Designing a two-helix binder for the glycine cleavage system H protein

The target is the glycine cleavage system H protein from Neoptera, a group of winged insects. The protein carries a lipoyl group and shuttles intermediates between the enzymes that break down glycine. The binder is a 65-residue miniprotein that meets it with two helices. Structures and outcomes here are all computed, taken from a model's own judgement of the interface, and nothing has been measured.

Target sequence: MRMARLVIRISRCAAKTLVSHGRTDLIGTIPARTPLLTAIRSITTTRYLRTERWYTDKHEWVTVDGKVGTVGISDYAQEALGDVVYVQLPDVGSTIKKGEECGALESVKAASELISPVSGKVIEKNESVESKPSLINTSCYKDGWLFKVELSEKDEVKSLMNEESYNTFLKETDAH
Starting binder sequence: SLEEMKKAILESLNSAKVELEKKYKGNPAIQKKIRKIFRKIVDDVIDFFDFLEELEKFKKKKKHN

In silico complex, binder last:
Amino acid sequence: MRMARLVIRISRCAAKTLVSHGRTDLIGTIPARTPLLTAIRSITTTRYLRTERWYTDKHEWVTVDGKVGTVGISDYAQEALGDVVYVQLPDVGSTIKKGEECGALESVKAASELISPVSGKVIEKNESVESKPSLINTSCYKDGWLFKVELSEKDEVKSLMNEESYNTFLKETDAH
Amino acid sequence: SLEEMKKAILESLNSAKVELEKKYKGNPAIQKKIRKIFRKIVDDVIDFFDFLEELEKFKKKKKHN
Repeated sequence: MRMARLVIRISRCAAKTLVSHGRTDLIGTIPARTPLLTAIRSITTTRYLRTERWYTDKHEWVTVDGKVGTVGISDYAQEALGDVVYVQLPDVGSTIKKGEECGALESVKAASELISPVSGKVIEKNESVESKPSLINTSCYKDGWLFKVELSEKDEVKSLMNEESYNTFLKETDAH
Repeated sequence: SLEEMKKAILESLNSAKVELEKKYKGNPAIQKKIRKIFRKIVDDVIDFFDFLEELEKFKKKKKHN
């Protein structure tokens, strides 16, 4: 009893100190000065350039590398469509606008219009997906990309959902 | 089944479109026309199968009644 009480009192004191020092010392001692802010922004930018996917409520994603956005459909969308058997991609050299229909994916079960997540000039389309539409089902985030856009309005990506927000959006959609 | 017929037709249309685009790869105007024509055909095929599927639903309801 005495040793257990002593341990509890020390633990409460340590927890108070850890919480105060943890919030203040870890966050408060990392000053909001230029060097720390730059480092945080650099790390975020690296993640954004490498792997960060931005999503629409039409279940399309885009990744950005410099001025180039790569567009595809989400795993949720390919699963909801089922086996894709016909693919219509936007013409290389055409100009598309965010929210504009630019192509189509057809399955036996469902049809989906491609609604561009971003504005710009189409600079490439995935010919492998045109030849093998099933790549969309088997590799929607990698080999199953659809087209690439030279972005005209880079700020449009800021209005899209990140992966966490998109997963929350999906949970709300599935709740019905 | 309607599902099997729809799949076969759409797969054939996709293959035909891809073959024609490949054949005329050096001609963007012809490739654009091919895609436009096939888009219309596919839309019509889908509309037709949507109609047939509605007929199947009506027949099933009439059979139950």

The site on the target is built mostly from strands and loops. Strand residues V85, Y86, V87 and Q88 run through its middle, with V108 at one side and D91 at another. Acids are plentiful: D83, D91, E101, E106, E113 and E130. K125 is a lone positive charge among them.

In the starting design, helix 1 of the binder lays E3, K6, K7, L10 and E11 along V85 and V108. Further along, N14 and K17 pack on Y86 and their side chains hydrogen-bond to the target's backbone, while V18 packs on E130. Helix 2 brings R35 to Q88 and D91, R39 to E101 and E106, and V42 and I46 to the area around E106. Each mutant below is compared with the current lead, the best design so far.

Begin away from the contacts. Q31 and K63, both on helix 2, have no steady contact with the target. What happens with Q31->T/K63->H? The mutant is predicted to strengthen binding, and it becomes the current lead. T31 and H63 still touch nothing steadily, but the side chain of R35 gains a hydrogen bond to the backbone of the target's L89. That gain may contribute, though the contacts do not show how either substitution would cause it.

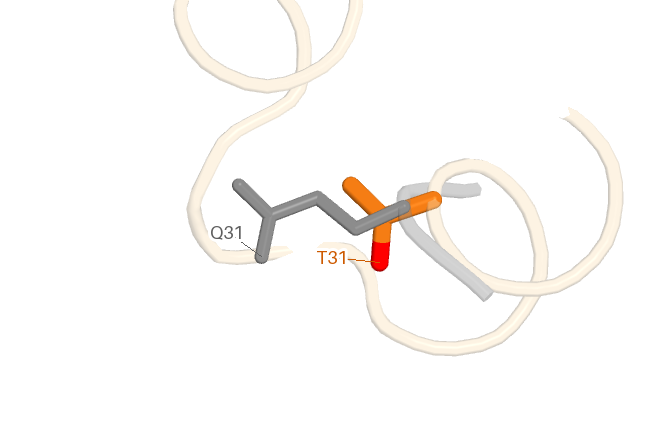
Close-up of Q31->T, with the old side chain gray and the new one orange; target residues would be blue, but none is close enough to be drawn. In every panel, a dashed line is a polar contact in that particular model; the text goes by what most predictions agree on, which may be fewer bonds.

Now take a residue in the middle of helix 1. N14 packs on the target's Y86, and its side chain hydrogen-bonds to the backbone of V87 and E130. D47, on helix 2, has no steady contact. Would N14->E/D47->L suit the site? The predicted effect is strongly negative, and the current lead stays as it was. The model settles on no reliable placement, so there are no new contacts to read. One likely problem is charge: E14 would put a negative side chain near the target's own E130.

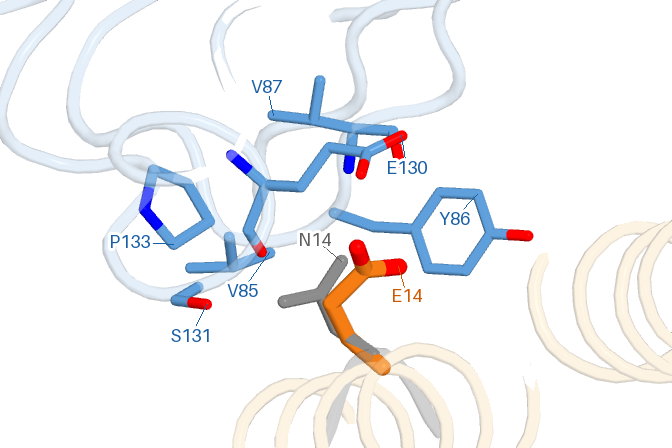
Close-up of N14->E laid onto the earlier design's pose, with the target's Y86, V87 and E130 among the residues drawn.

Next come three substitutions together, E3->K/L10->V/F51->W. E3 packs on the target's V108 and L10 packs on V85, both from helix 1, while F51 on helix 2 has no steady contact. Can this end of the interface take a reversed charge and a smaller nonpolar chain? This mutant is predicted to bind much more weakly and is set aside. Again no dependable arrangement emerges. Valine is smaller than leucine and may fill the space against V85 less well, but the three changes cannot be told apart.

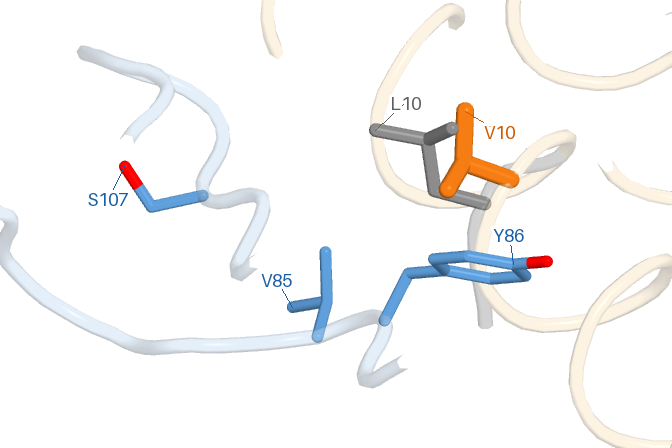
Close-up of L10->V laid onto the earlier design's pose, with the target's V85, Y86 and S107.

Suppose the nonpolar character is kept and only the shape changes, as in L10->I/V42->M. L10 still packs on V85, and V42, on helix 2, packs on Y86 and E106. Is greasiness enough? Binding is predicted to weaken by a large margin, so L10 and V42 remain. The modelled complex is too uncertain to supply contacts. Since both new residues are also nonpolar, the shape of the side chain may matter here as well as its polarity.

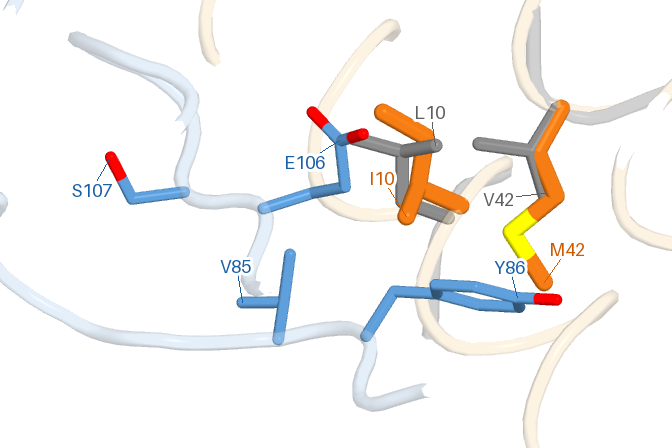
Close-up of L10->I and V42->M laid onto the earlier design's pose, with the target's V85, Y86, E106 and S107.

What about swaps that look conservative, N14->D/R35->K? N14 has the packing and backbone hydrogen bonds described above. R35, on helix 2, packs on Q88 and D91, forms a salt bridge with D91, hydrogen-bonds to the backbone of L89, and sits near the like-charged K125. The pair is predicted to be very harmful, and neither change is kept. No trustworthy contacts come out of the model. D14 would add a negative charge near E130, a plausible cost, whereas K35 keeps the positive charge that D91 calls for. Still, this mutant alone cannot say which change matters.

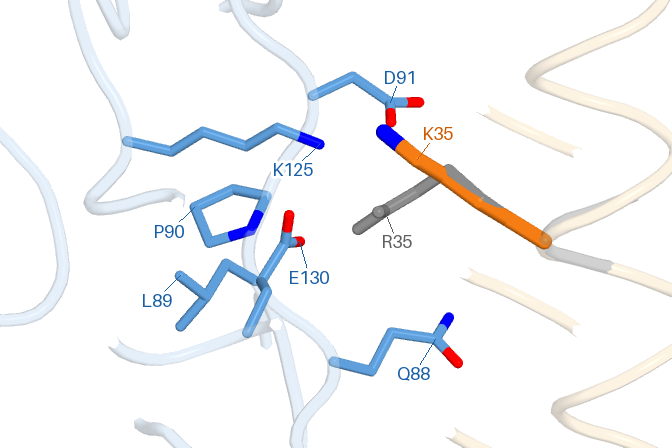
Close-up of R35->K laid onto the earlier design's pose, with the target's Q88, L89, D91 and K125 among the residues drawn.

Two nonpolar residues, L13 on helix 1 and F38 on helix 2, only graze the target's Y86. Does it help to move the aromatic ring from one helix to the other, with L13->F/F38->V? The mutant is predicted to bind more weakly, and the current lead is unchanged. V38 now packs on Y86 and K7 gains a salt bridge with D83, but F13 has no steady contact. Meanwhile R35 loses its hydrogen bond to the L89 backbone and its packing on D91, and R39 loses its packing on Q88. Those losses on helix 2 may outweigh the gains.

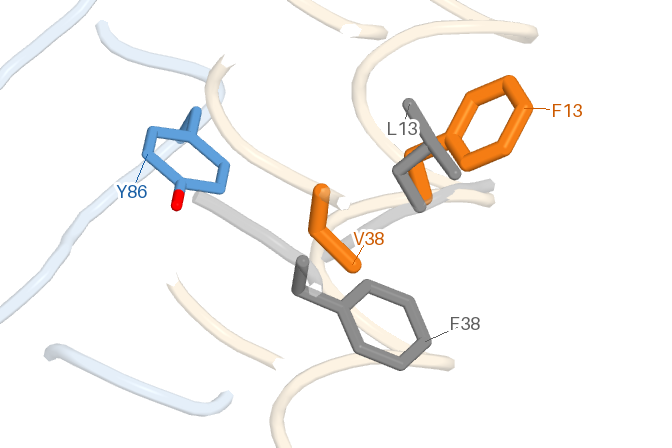
Close-up of F38->V and L13->F, with the target's Y86.

Consider next K7->Y/K32->R/R39->Y. K7 packs on V85 and V108 from helix 1. On helix 2, K32 lies at the edge of contact with D91, and R39 now packs on Q88. Can tyrosine's ring stand in for a long, positively charged chain? The prediction is sharply negative, and all three original residues stay. The placement is too unsure to interpret. Positions 7 and 39 both lose a positive charge on a site rich in acids, which may be part of the cost.

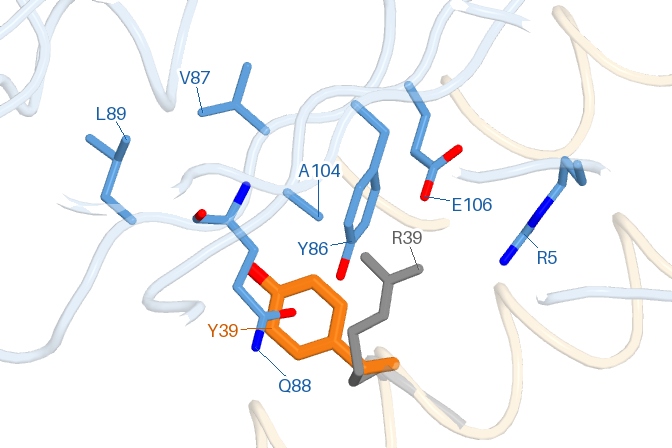
Close-up of R39->Y laid onto the earlier design's pose, with the target's Y86, Q88, A104 and E106 among the residues drawn.

The same ring can be tried at position 35, with R35->Y/D47->E. R35 has its salt bridge with D91, its packing and its hydrogen bond to the L89 backbone; D47 touches nothing steadily. Is an aromatic residue a fair trade? This mutant is predicted to weaken binding, and it is not carried forward. Y35 packs on Q88, and its own backbone hydrogen-bonds to Q88, but the salt bridge and the L89 bond are gone. Tyrosine has no positive charge to offer D91, which probably matters more than the change at 47, where E47 also makes no steady contact.

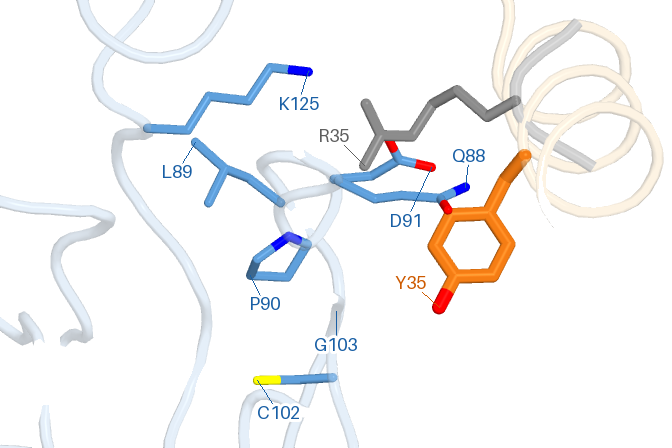
Close-up of R35->Y, with the target's Q88, L89, D91 and K125 among the residues drawn.

K7 packs against two valines, V85 and V108, so would a greasy residue do better there? The mutant K7->L/K32->H asks this, while also changing K32, which just reaches D91. It is predicted to bind far more weakly, so K7 and K32 stay. The model offers no firm contacts. Leucine can pack on valine, but it gives up lysine's charge in a neighborhood that includes D83, and that may count against it. The change at 32 could also contribute.

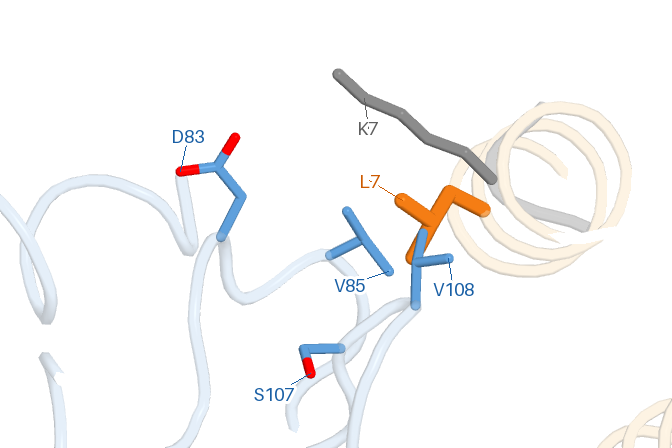
Close-up of K7->L laid onto the earlier design's pose, with the target's D83, V85, S107 and V108.

K17 on helix 1 packs on Y86 and hydrogen-bonds through its side chain to the backbone of V87, while R39 packs on Q88. How would the uncharged pair K17->M/R39->T fare? Its predicted effect is negative, and strongly so; neither is adopted. No clear pose is available. Methionine can pack, but it is a poor substitute for a hydrogen-bonding side chain, and threonine is much shorter than arginine. Either could be to blame.

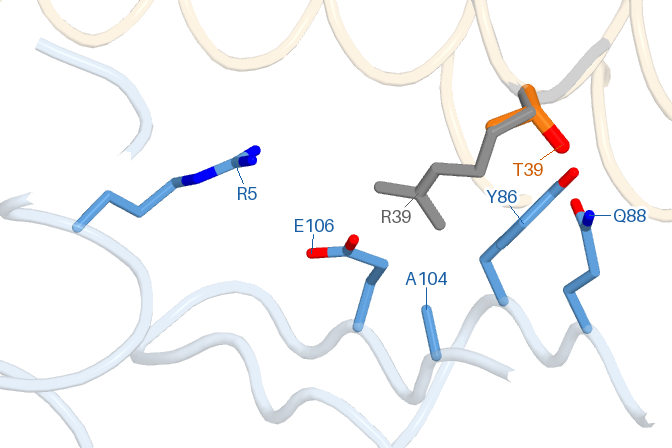
Close-up of R39->T laid onto the earlier design's pose, with the target's Y86, Q88, A104 and E106 among the residues drawn.

Positions 3 and 17 can be tested with different chemistry, E3->Y/K17->E. E3 packs on V108, and K17 has the contacts with Y86 and V87 just described. Can an uncharged ring serve at 3, and a negative charge at 17? The mutant is predicted to bind more tightly and becomes the current lead, with Y3 and E17 in place. Y3 still packs on V108 and adds a hydrogen bond to D83. E17 keeps packing on Y86 and hydrogen-bonds to Y86 and Q88 in place of the V87 backbone. Tyrosine can bond to an acid without adding a like charge, and glutamate can bond to polar neighbors, so both changes fit, though their shares are unknown. Nearby, E21 now sits close to D91 rather than E130.

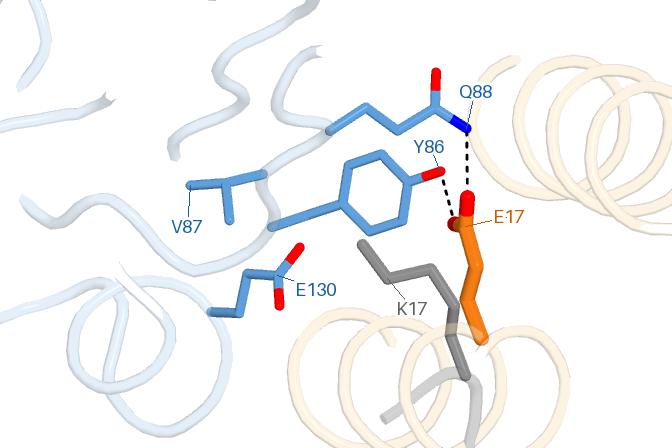
Close-up of K17->E, with the target's Y86, V87, Q88 and E130.

Back on helix 2, A29 has no steady contact and I46 only skims E106. Does A29->E/I46->T improve matters? It is predicted to be very harmful, and the current lead holds. The predicted complex is too poorly defined to explain why. Threonine is a reasonable neighbor for an acid, so the contacts leave this result open.

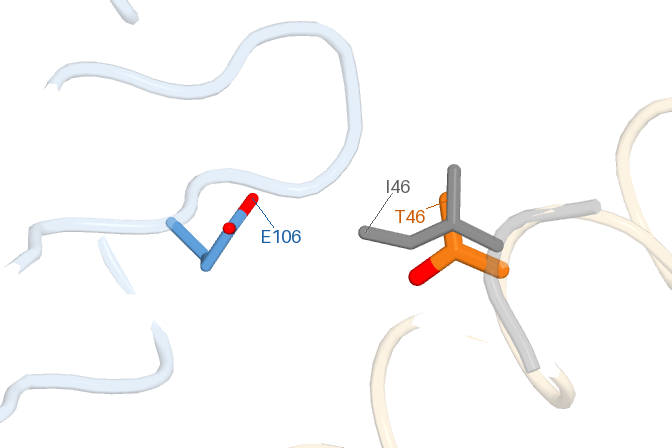
Close-up of I46->T laid onto the earlier design's pose, with the target's E106.

The same I46->T now appears in other company, R35->K/I46->T/K62->L. R35 makes a salt bridge with D91, packs on Q88, and hydrogen-bonds to Q88 through its backbone and to the L89 backbone through its side chain. K62 makes no steady contact. Do K35 and T46 behave differently here? This time the mutant is predicted to strengthen binding, and all three substitutions join the current lead. K35 keeps every one of R35's contacts, though it lies near the like-charged K125. T46 hydrogen-bonds to E106, which isoleucine's side chain cannot do, and T31 gains a hydrogen bond to D91. Against that, Y3 loses its bond to D83, and E21 lies close to E130 as well as D91. The gain at 46 is a likely contributor, but the three changes are not separated.

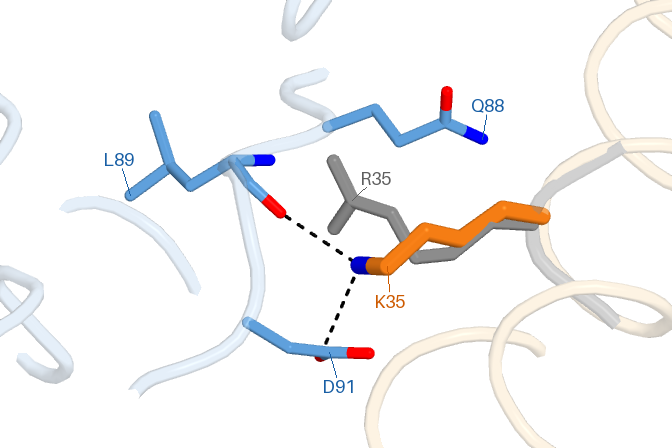
Close-up of R35->K, with the old binder laid onto the new pose and the target's Q88, L89 and D91.

E21 looks awkward, a negative side chain near the target's D91 and E130. Would neutralizing it help, in E21->Q/V42->A? V42 packs on Y86 and E106 from helix 2. Binding is predicted to weaken greatly, and E21 and V42 are retained. There is no settled pose to examine. Alanine is smaller than valine and probably packs less well, but the role of E21 stays unclear.

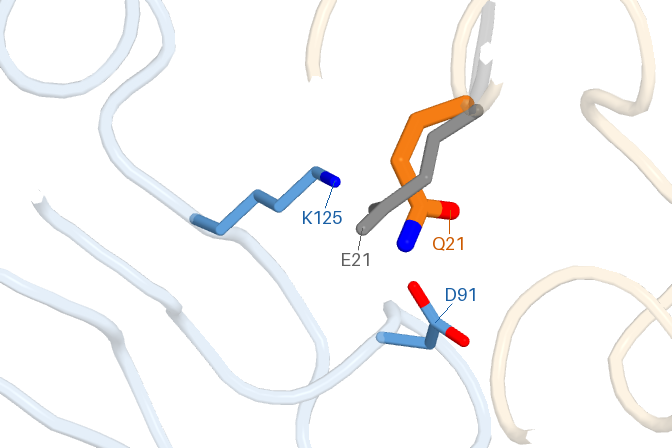
Close-up of E21->Q laid onto the earlier design's pose, with the target's D91 and K125.

Another mutant shifts the charge instead, V18->E/E21->L/D47->E. V18 packs on E130, E21 is close to D91 and E130, and D47 has no steady contact. Does the site prefer the acid one turn earlier? The predicted effect is again heavily negative, and nothing is carried forward. The model gives no usable contacts. E18 would set a negative charge where V18 now packs on an acid, a likely source of repulsion.

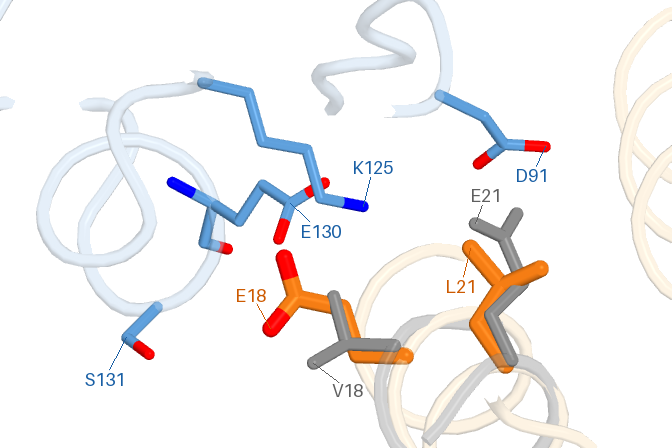
Close-up of E21->L and V18->E laid onto the earlier design's pose, with the target's D91, K125, E130 and S131.

At the start of helix 1, Y3 packs on V108 and L10 on V85. Can other nonpolar chains do the same work, as in Y3->M/L10->I? This mutant is predicted to bind much more weakly, so Y3 and L10 remain. No reliable interface forms in the model. Methionine lacks tyrosine's ring and isoleucine is branched differently from leucine; either difference may matter, and the contacts do not decide between them.

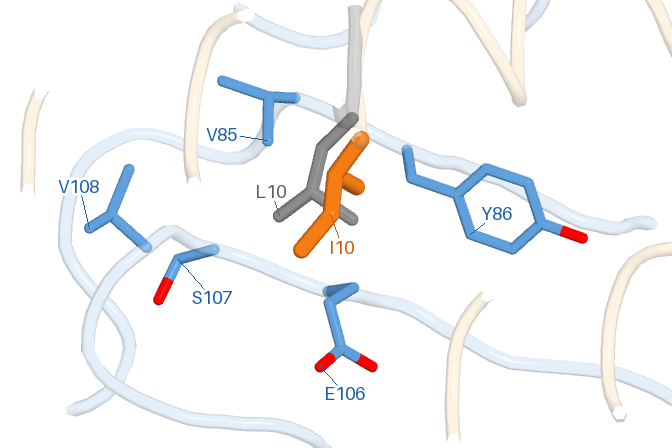
Close-up of L10->I laid onto the earlier design's pose, with the target's V85, Y86, S107 and V108 among the residues drawn.

The overall best is therefore the lead that holds Y3, E17, T31, K35, T46, L62 and H63. It is predicted to bind far more tightly than the starting design, and its modelled interface is a confident one.

Final binder sequence: SLYEMKKAILESLNSAEVELEKKYKGNPAITKKIKKIFRKIVDDVTDFFDFLEELEKFKKKLHHN

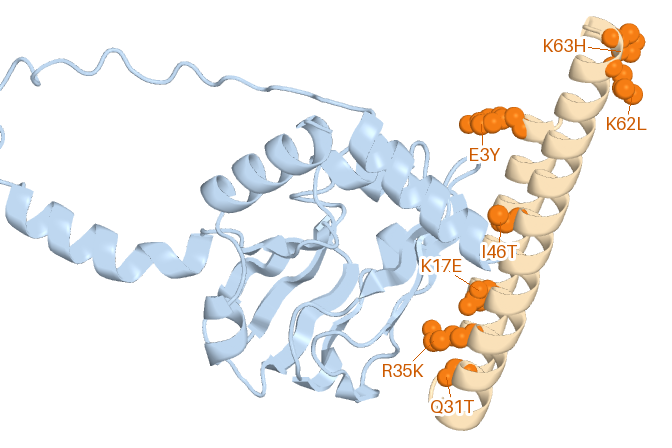
The whole final complex, target pale blue and binder pale orange, with the side chains that differ from the start shown as orange spheres.

What does this target want from a binder? On helix 1, the predictions favor a tyrosine at 3 against V108, lysine at 7 and leucine at 10 against V85 and V108, and asparagine at 14, where its side chain reaches the backbone of V87 and E130. Every tested change at 7, 10 or 14 comes out worse, though always alongside other changes. Position 17 suits a side chain that both packs on Y86 and hydrogen-bonds: lysine does this, and glutamate appears in a better design.

On helix 2, position 35 wants a positive charge for D91. Lysine serves in the final design, so its earlier failure beside N14->D need not be its own fault, while tyrosine loses the salt bridge. Arginine at 39 packs on Q88 and A104 and pairs with E101 in the final design, and neither tyrosine nor threonine is favored there. Valine at 42 fits against Y86 and E106 better than the mutants with methionine or alanine, and threonine at 46 can hydrogen-bond to E106, although it fails when paired with A29->E.

The main things to avoid are new negative charges near E130, as at 14 and 18, and the loss of positive charge facing the acids. It also seems unwise to assume that any nonpolar side chain will do at 10 or 42. E21 is a reminder to stay cautious: it sits near like charges, yet neither mutant that replaces it is predicted to help.